# Fitting a Minibinder Around a Tryptophan on an HNH Protein

A tryptophan juts from a helix of this bacterial HNH domain-containing protein, offering a broad aromatic surface to an 88-residue minibinder. Every structure and outcome described here was computed, and none was measured in the lab.

Target sequence: MPCQLCQRPVDDLTEHHLVPRQHTRRRQLPTSETVLLCRPCHKQIHTLFDNHTLARDLNTLEQLQAEPKLQTFVAWVRKQQPHKRVRSYR

Starting binder: SEYDFSDLSPEMFIMYLVGWLIGDDDEDEEELRSFEESALRAVNSGALKFSKELKKMAKKKLKQAEKKSKNPKKVAIAKRILRRILAQ

Here is the predicted structure of the unmutated complex.
């Protein structure tokens, strides 16, 4: 199963809630759907964008895939030994 | 863990280092050394060029990340990398 952002075939995928759980919980909304991301992609999203921005502007997979900073990061991470099992962050 | 940071923009490198520093990964000593060597290679070679504004950003972001990090070895590494960025 590849990461839905960078498309690398990695074994250790994590769930990213398209709308941060802090946002939905505070508004008493159901937990949002998730996408499967490798740990580097998942971590980078939360490093670059706060929960308000994620909830407002980057709450679909298409929006994440179109985001220019993430596109730049994806281009780089895909060059980092894409066919070997690598240790990833949590 | 054999990263080539030369292809990142300097801004994205700073943000990646921030995420790495705050992360709760279980990296061993060899992985930490390899990370530092790769980062310093990109800075020292001039492949990553840091303007005055980017140096200010790096200092601000990394000092904030150091306060959040629970890994003193990563903090020490980040401080060494920041010193080399600022010295460029």
């Amino acid at each position: 199963m590849p990461c839905q952002l960078c498309q690398r075939p990695v074994d250790d995928l994590t769930e990213h809630h398209l709308v941060p759980r802090q946002h939905t919980r505070r508004r008493q909304l159901p937990t949002s759907e998730t996408v499967l991301l490798c740990r580097p992609c998942h971590k980078q999203i939360h490093t670059l964008f706060d929960n308000h921005t994620l909830a407002r502007d980057l709450n679909t997979l298409e929006q994440l895939q179109a985001e220019p900073k993430l596109q730049t990061f994806v281009a780089w991470v895909r060059k980092q030994q894409p066919h070997k099992r690598v240790r990833s962050y949590r | 863990s054999e990263y080539d940071f030369s292809d990142l923009s300097p801004e994205m490198f700073i943000m990646y280092l921030v995420g790495w520093l705050i992360g709760d990964d279980d990296e061993d000593e060899e992985e930490l050394r390899s990370f530092e060597e790769s980062a310093l290679r990109a800075v020292n070679s001039g492949a990553l060029k840091f303007s005055k504004e980017l140096k200010k950003m790096a200092k601000k972001k990394l000092k904030q990340a150091e306060k959040k990090s629970k890994n003193p070895k990563k903090v020490a590494i980040a401080k060494r990398i920041l010193r080399r960025i600022l010295a460029q």

That tryptophan, the target's Trp76, met the binder's opening loop. The binder's first helix ran past it and across the target's Phe73, Leu48 and Thr47. Each mutant was compared with the parent sequence, meaning the best design up to that point.

## The first helix and the loops beside it

The opening mutant changed Tyr16 to Phe and Gly23 to Ser. Tyr16 lay against the target's Phe73 and Trp76, while Gly23, in the following loop, grazed its Lys43. The pair outperformed the starting design in silico and was kept. Phe16 held the same aromatic partners, Ser23 settled against Lys43, and binder Tyr3 reached target Gln80. Shedding a hydroxyl may suit this greasy patch, though either mutation could have been responsible.

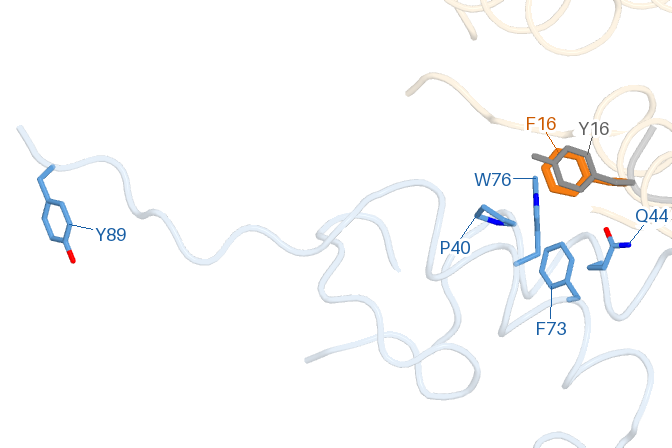
Tyr16 to Phe near Phe73 and Trp76, with the old side chain gray, the new one orange and target residues blue. The close-ups each come from a single predicted structure, whose polar contacts are dashed; the text counts only contacts that most of the models share.

Gly19 to Lys altered a helix position that skimmed the target's Lys43 and Thr47. It underperformed badly in silico, with no reliable placement of the binder. A long, positive side chain probably lacked room there and may have been repelled by Lys43.

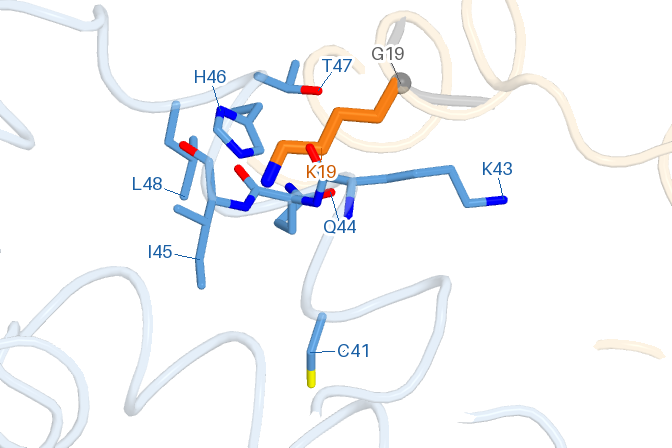
Gly19 to Lys, overlaid on the parent's pose near Lys43, Gln44 and Thr47.

Next came Leu8 to Phe, Met12 to Val and Val18 to Asn. On the target, Leu8 touched Trp76, Val18 touched Thr47, and Met12 lay among Gln44, Leu48, Lys69 and Phe73. This mutant underperformed by a wide margin and yielded no trustworthy complex. Valine may have been too short for its spot, but the mutations could not be judged separately.

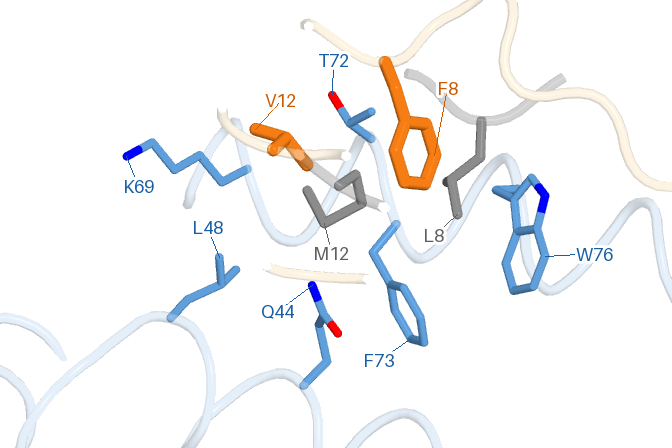
Met12 to Val and Leu8 to Phe, with Leu48, Phe73 and Trp76.

Met12 to Leu revisited that spot, together with Met15 to Pro and Leu62 to Ile. Met15 rested on the target's Thr47 and Leu48, whereas Leu62, in the third helix, had no lasting target contact. The combination outperformed the parent sequence in silico and replaced it.

Leu12 kept methionine's partners and added target Thr72. Backbone hydrogen bonds now linked Leu12 and Phe16 to the target's Gln44, and Pro15 to its Thr47. Val18 eased away from Thr47, and Ile62 stayed off the interface. More compact side chains plausibly let the helix sit closer, although no single mutation could claim the gain.

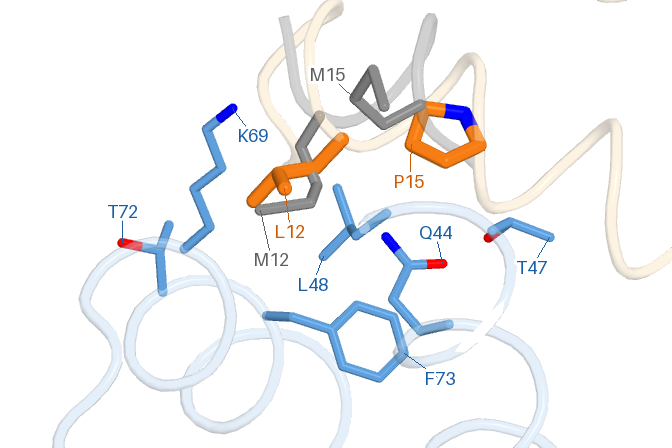
Met12 to Leu and Met15 to Pro, facing Gln44, Thr47, Leu48 and Phe73.

## Around Thr47

Val18 to Ala trimmed a residue that now only brushed the target's Thr47. The parent sequence outperformed it in silico. Alanine brushed Thr47 too, and binder Lys61 gained a hydrogen bond to that residue's backbone, so the contacts did not explain the decline.

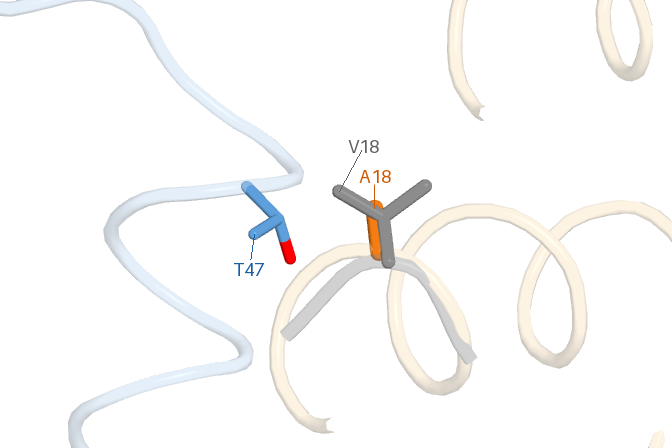
Val18 to Ala beside Thr47.

Pro15 to Asn put a polar group where proline had nestled against the target's Thr47 and Leu48. This mutant underperformed. Asn15 preserved those contacts and the backbone hydrogen bond, and binder Glu11, Val18 and Lys61 made new contacts, but Phe16 no longer leaned on target Gln44. An amide was perhaps a poorer neighbor for Leu48 than a nonpolar ring.

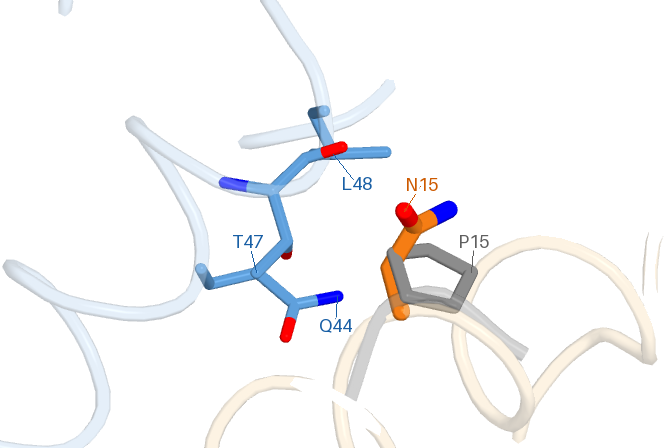
Pro15 to Asn, with Gln44, Thr47 and Leu48.

## From Trp76 to Thr72

Tyr3 to His, Phe5 to Val and Phe16 to Val changed the binder's aromatic residues touching Trp76. Tyr3 also met the target's Gln80, and Phe16 its Gln44 and Phe73. In silico, the mutant underperformed severely. The binder moved to a different site, with His3 against target Leu29 and both valines making only glancing contact nearby. The original rings had likely anchored it together.

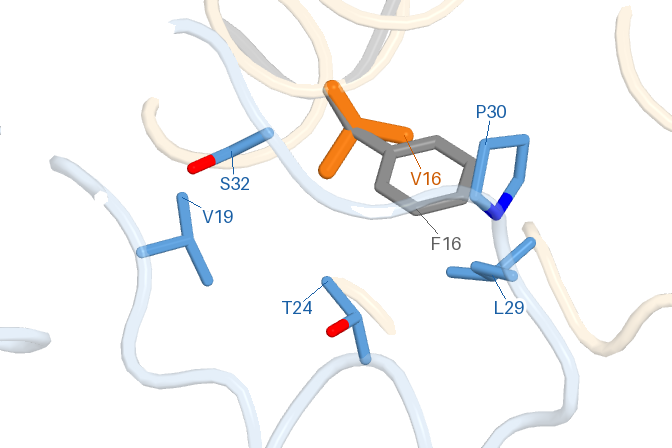
Phe16 to Val near Val19, Thr24, Leu29 and Pro30, with the parent binder overlaid on the mutant's pose.

Another mutant combined Leu12 to Gln, Pro15 to His and Glu31 to Gln. Leu12 and Pro15 shared the target's Leu48, while Glu31, in the second helix, grazed its Lys84. The parent sequence far outperformed this one, for which no dependable pose emerged. Polar side chains over a hydrophobic patch were a plausible cause.

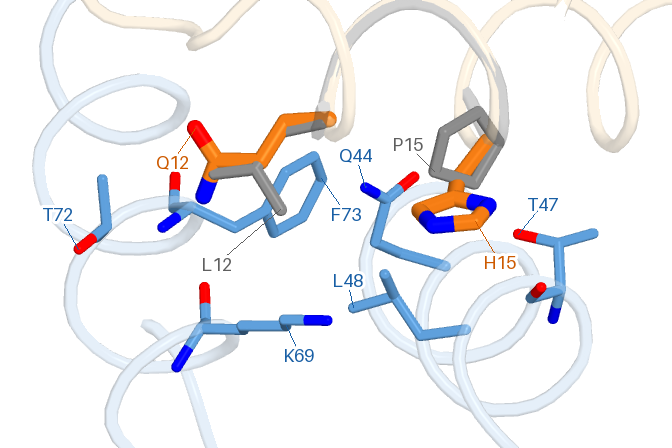
Leu12 to Gln and Pro15 to His, overlaid on the parent's pose near Thr47, Leu48 and Phe73.

Ser9 to Pro changed a loop residue just ahead of the first helix that had no consistent target contact. It outperformed in silico and became the parent sequence. The proline ring rested against the target's Thr72, adding nonpolar contact and possibly stiffening the loop.

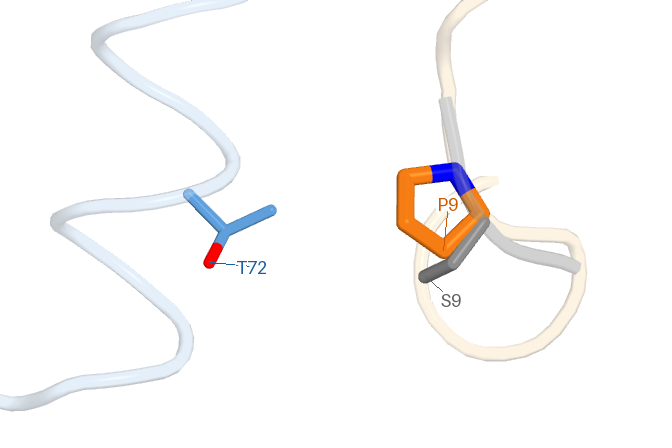
Ser9 to Pro beside Thr72.

## The patch around Phe73

Tyr3 to Arg, Leu12 to Phe and Ser23 to His came together. On the target, Tyr3 touched Trp76 and Gln80, Ser23 touched Lys43, and Leu12 sat among Leu48, Lys69, Thr72 and Phe73. The mutant underperformed heavily. Arg3 traded its partners for a hydrogen bond to target His83, and His23 stayed on Lys43. Phe12 lost Leu48 and Phe73, suggesting that a ring could not settle where leucine had, though the change at position 3 may also have hurt.

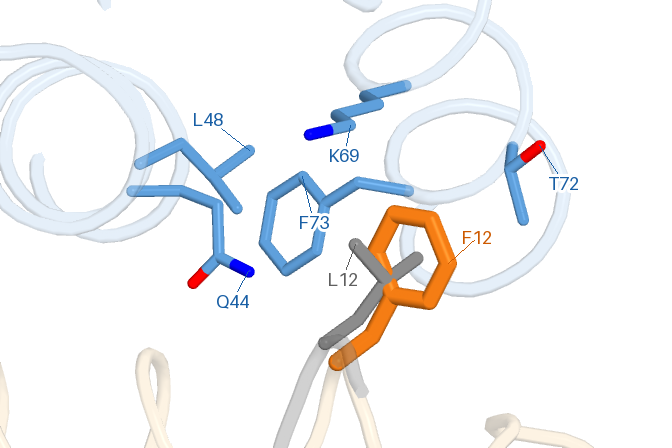
Leu12 to Phe among Leu48, Lys69, Thr72 and Phe73.

Phe16 to Ile, made alone, replaced the residue spanning the target's Gln44, Phe73 and Trp76. It sharply underperformed in silico. Isoleucine still reached both aromatics but lost Gln44. Leu12 also lost Phe73 and its hydrogen bond to Gln44, and Tyr3 let go of Gln80. Hydrophobicity was apparently not enough, and a flat ring of the right size seemed to position its neighbors too.

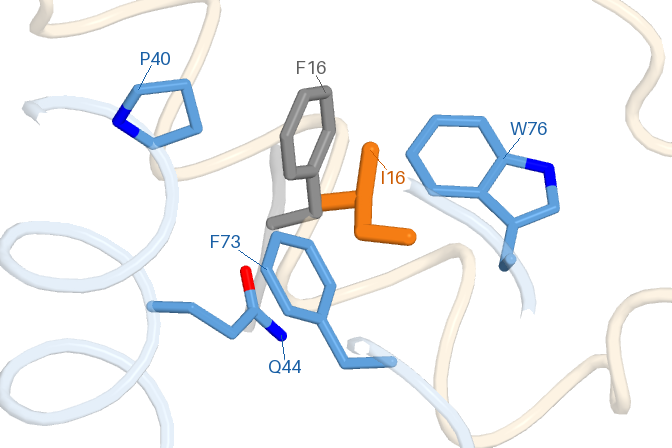
Phe16 to Ile, with Gln44, Phe73 and Trp76.

Phe16 to Trp enlarged that ring, alongside Leu8 to Met and Asp25 to Trp. Leu8 touched the target's Trp76, and Asp25, in the loop after the first helix, formed salt bridges with its Arg39 and Lys43. The parent sequence outperformed this mutant by a long way. Met8 added target Phe73 and both new tryptophans reached target Pro40, but the salt bridges vanished, as did the backbone hydrogen bonds at positions 12, 15 and 16. Extra bulk may have pried the helix away, and losing the charge probably compounded that.

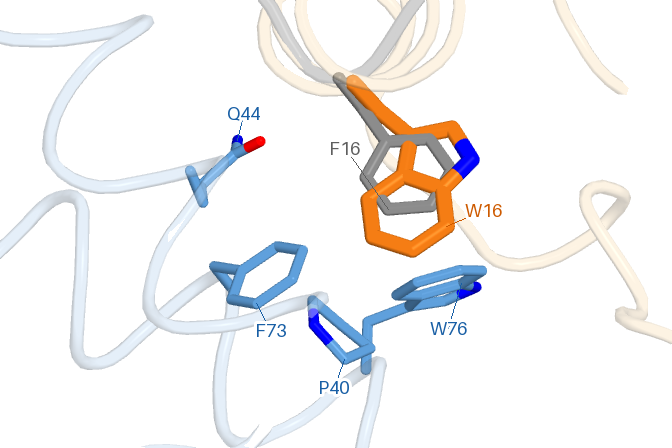
Phe16 to Trp near Pro40, Gln44, Phe73 and Trp76.

Leu12 to Tyr was a lone mutation at the residue bridging the target's Leu48 and Phe73. It underperformed greatly in silico. Like phenylalanine, tyrosine kept Lys69 and Thr72 but missed Leu48 and Phe73. Binder Phe16 reached target Pro40, while positions 12 and 15 lost their hydrogen bonds and Pro9 left Thr72. The ring appeared too bulky for the helix to seat properly.

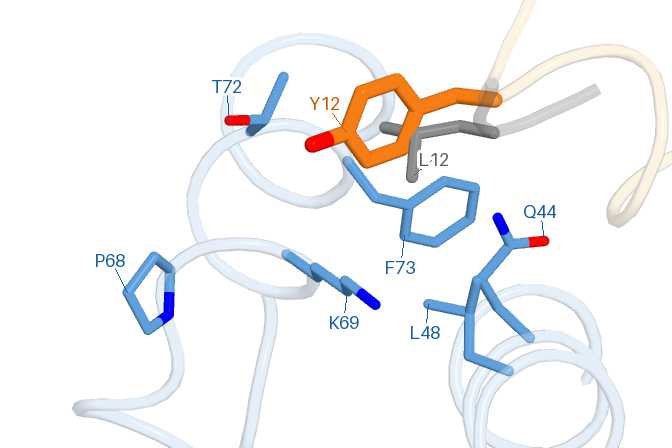
Leu12 to Tyr among Leu48, Lys69, Thr72 and Phe73.

Leu12 to Met, Phe16 to Ala and Asp25 to Asn altered both residues touching the target's Phe73 and the partner of its Arg39 and Lys43. Underperformance was steep, and no convincing complex formed. Methionine had been tolerated earlier, so the missing ring and charge were likelier causes.

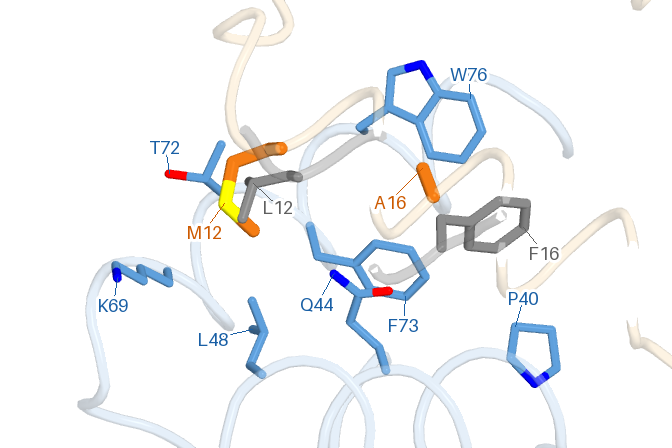
Leu12 to Met and Phe16 to Ala, with Gln44, Leu48, Phe73 and Trp76.

Leu12 to Val and Pro15 to Ala shrank the residues covering the target's Leu48. In silico, this pair underperformed substantially. Ala15 retained proline's contacts, and binder Glu11 formed a salt bridge with target Lys69. Val12 kept Gln44 and Phe73 but lost Leu48, Lys69 and Thr72, which suggested that it underfilled the space.

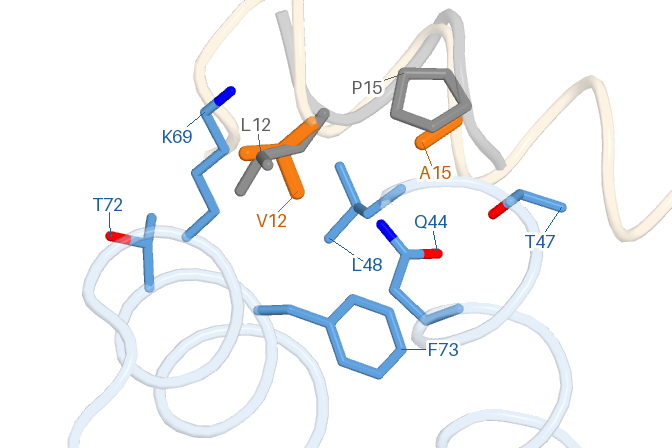
Leu12 to Val and Pro15 to Ala, facing Thr47, Leu48 and Phe73.

Tyr3 to Glu and Leu8 to Lys placed charges at positions touching the target's Trp76, while Leu12 to Tyr again changed the residue between its Leu48 and Phe73. This mutant underperformed drastically and could not be placed with confidence. Tyr12 had already been costly alone, and charges probably covered the tryptophan poorly.

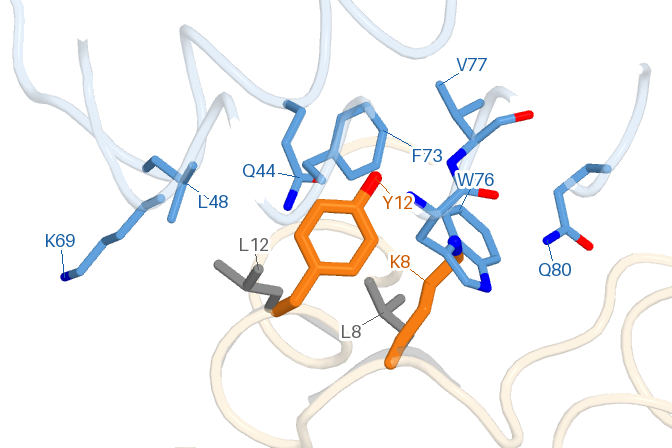
Leu12 to Tyr and Leu8 to Lys, overlaid on the parent's pose near Leu48, Phe73 and Trp76.

## What the target asks of a binder

The best design carried Ser9 to Pro, Met12 to Leu, Met15 to Pro, Tyr16 to Phe, Gly23 to Ser and Leu62 to Ile. It far outperformed the starting design in silico, with a confidently predicted interface.

Final binder: SEYDFSDLPPELFIPFLVGWLISDDDEDEEELRSFEESALRAVNSGALKFSKELKKMAKKKIKQAEKKSKNPKKVAIAKRILRRILAQ

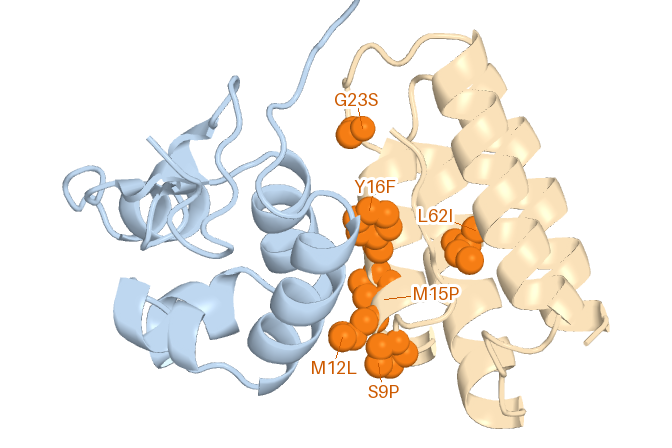
The final complex, with the target pale blue, the binder pale orange and side chains that differ from the start as orange spheres.

The predictions favored a closely fitted nonpolar core: leucine at binder position 12 between the target's Leu48 and Phe73, and phenylalanine at 16 against its Phe73 and Trp76. Prolines suited position 9, beside target Thr72, and position 15, beside Thr47 and Leu48. This arrangement came with backbone hydrogen bonds to the target's Gln44 and Thr47.

Around that core, the favored design covered Trp76 with Tyr3, Phe5 and Leu8. At the edges, binder Asp7 paired with target Lys79, and Asp25 with Arg39 and Lys43. None of these binder positions was changed alone, so their individual worth remained uncertain.

The predictions argued against tyrosine at 12, isoleucine at 16, asparagine at 15, alanine at 18 and lysine at 19. Combined mutants also cautioned against phenylalanine, valine or glutamine at 12, much smaller or larger residues at 16, and charges beside Trp76.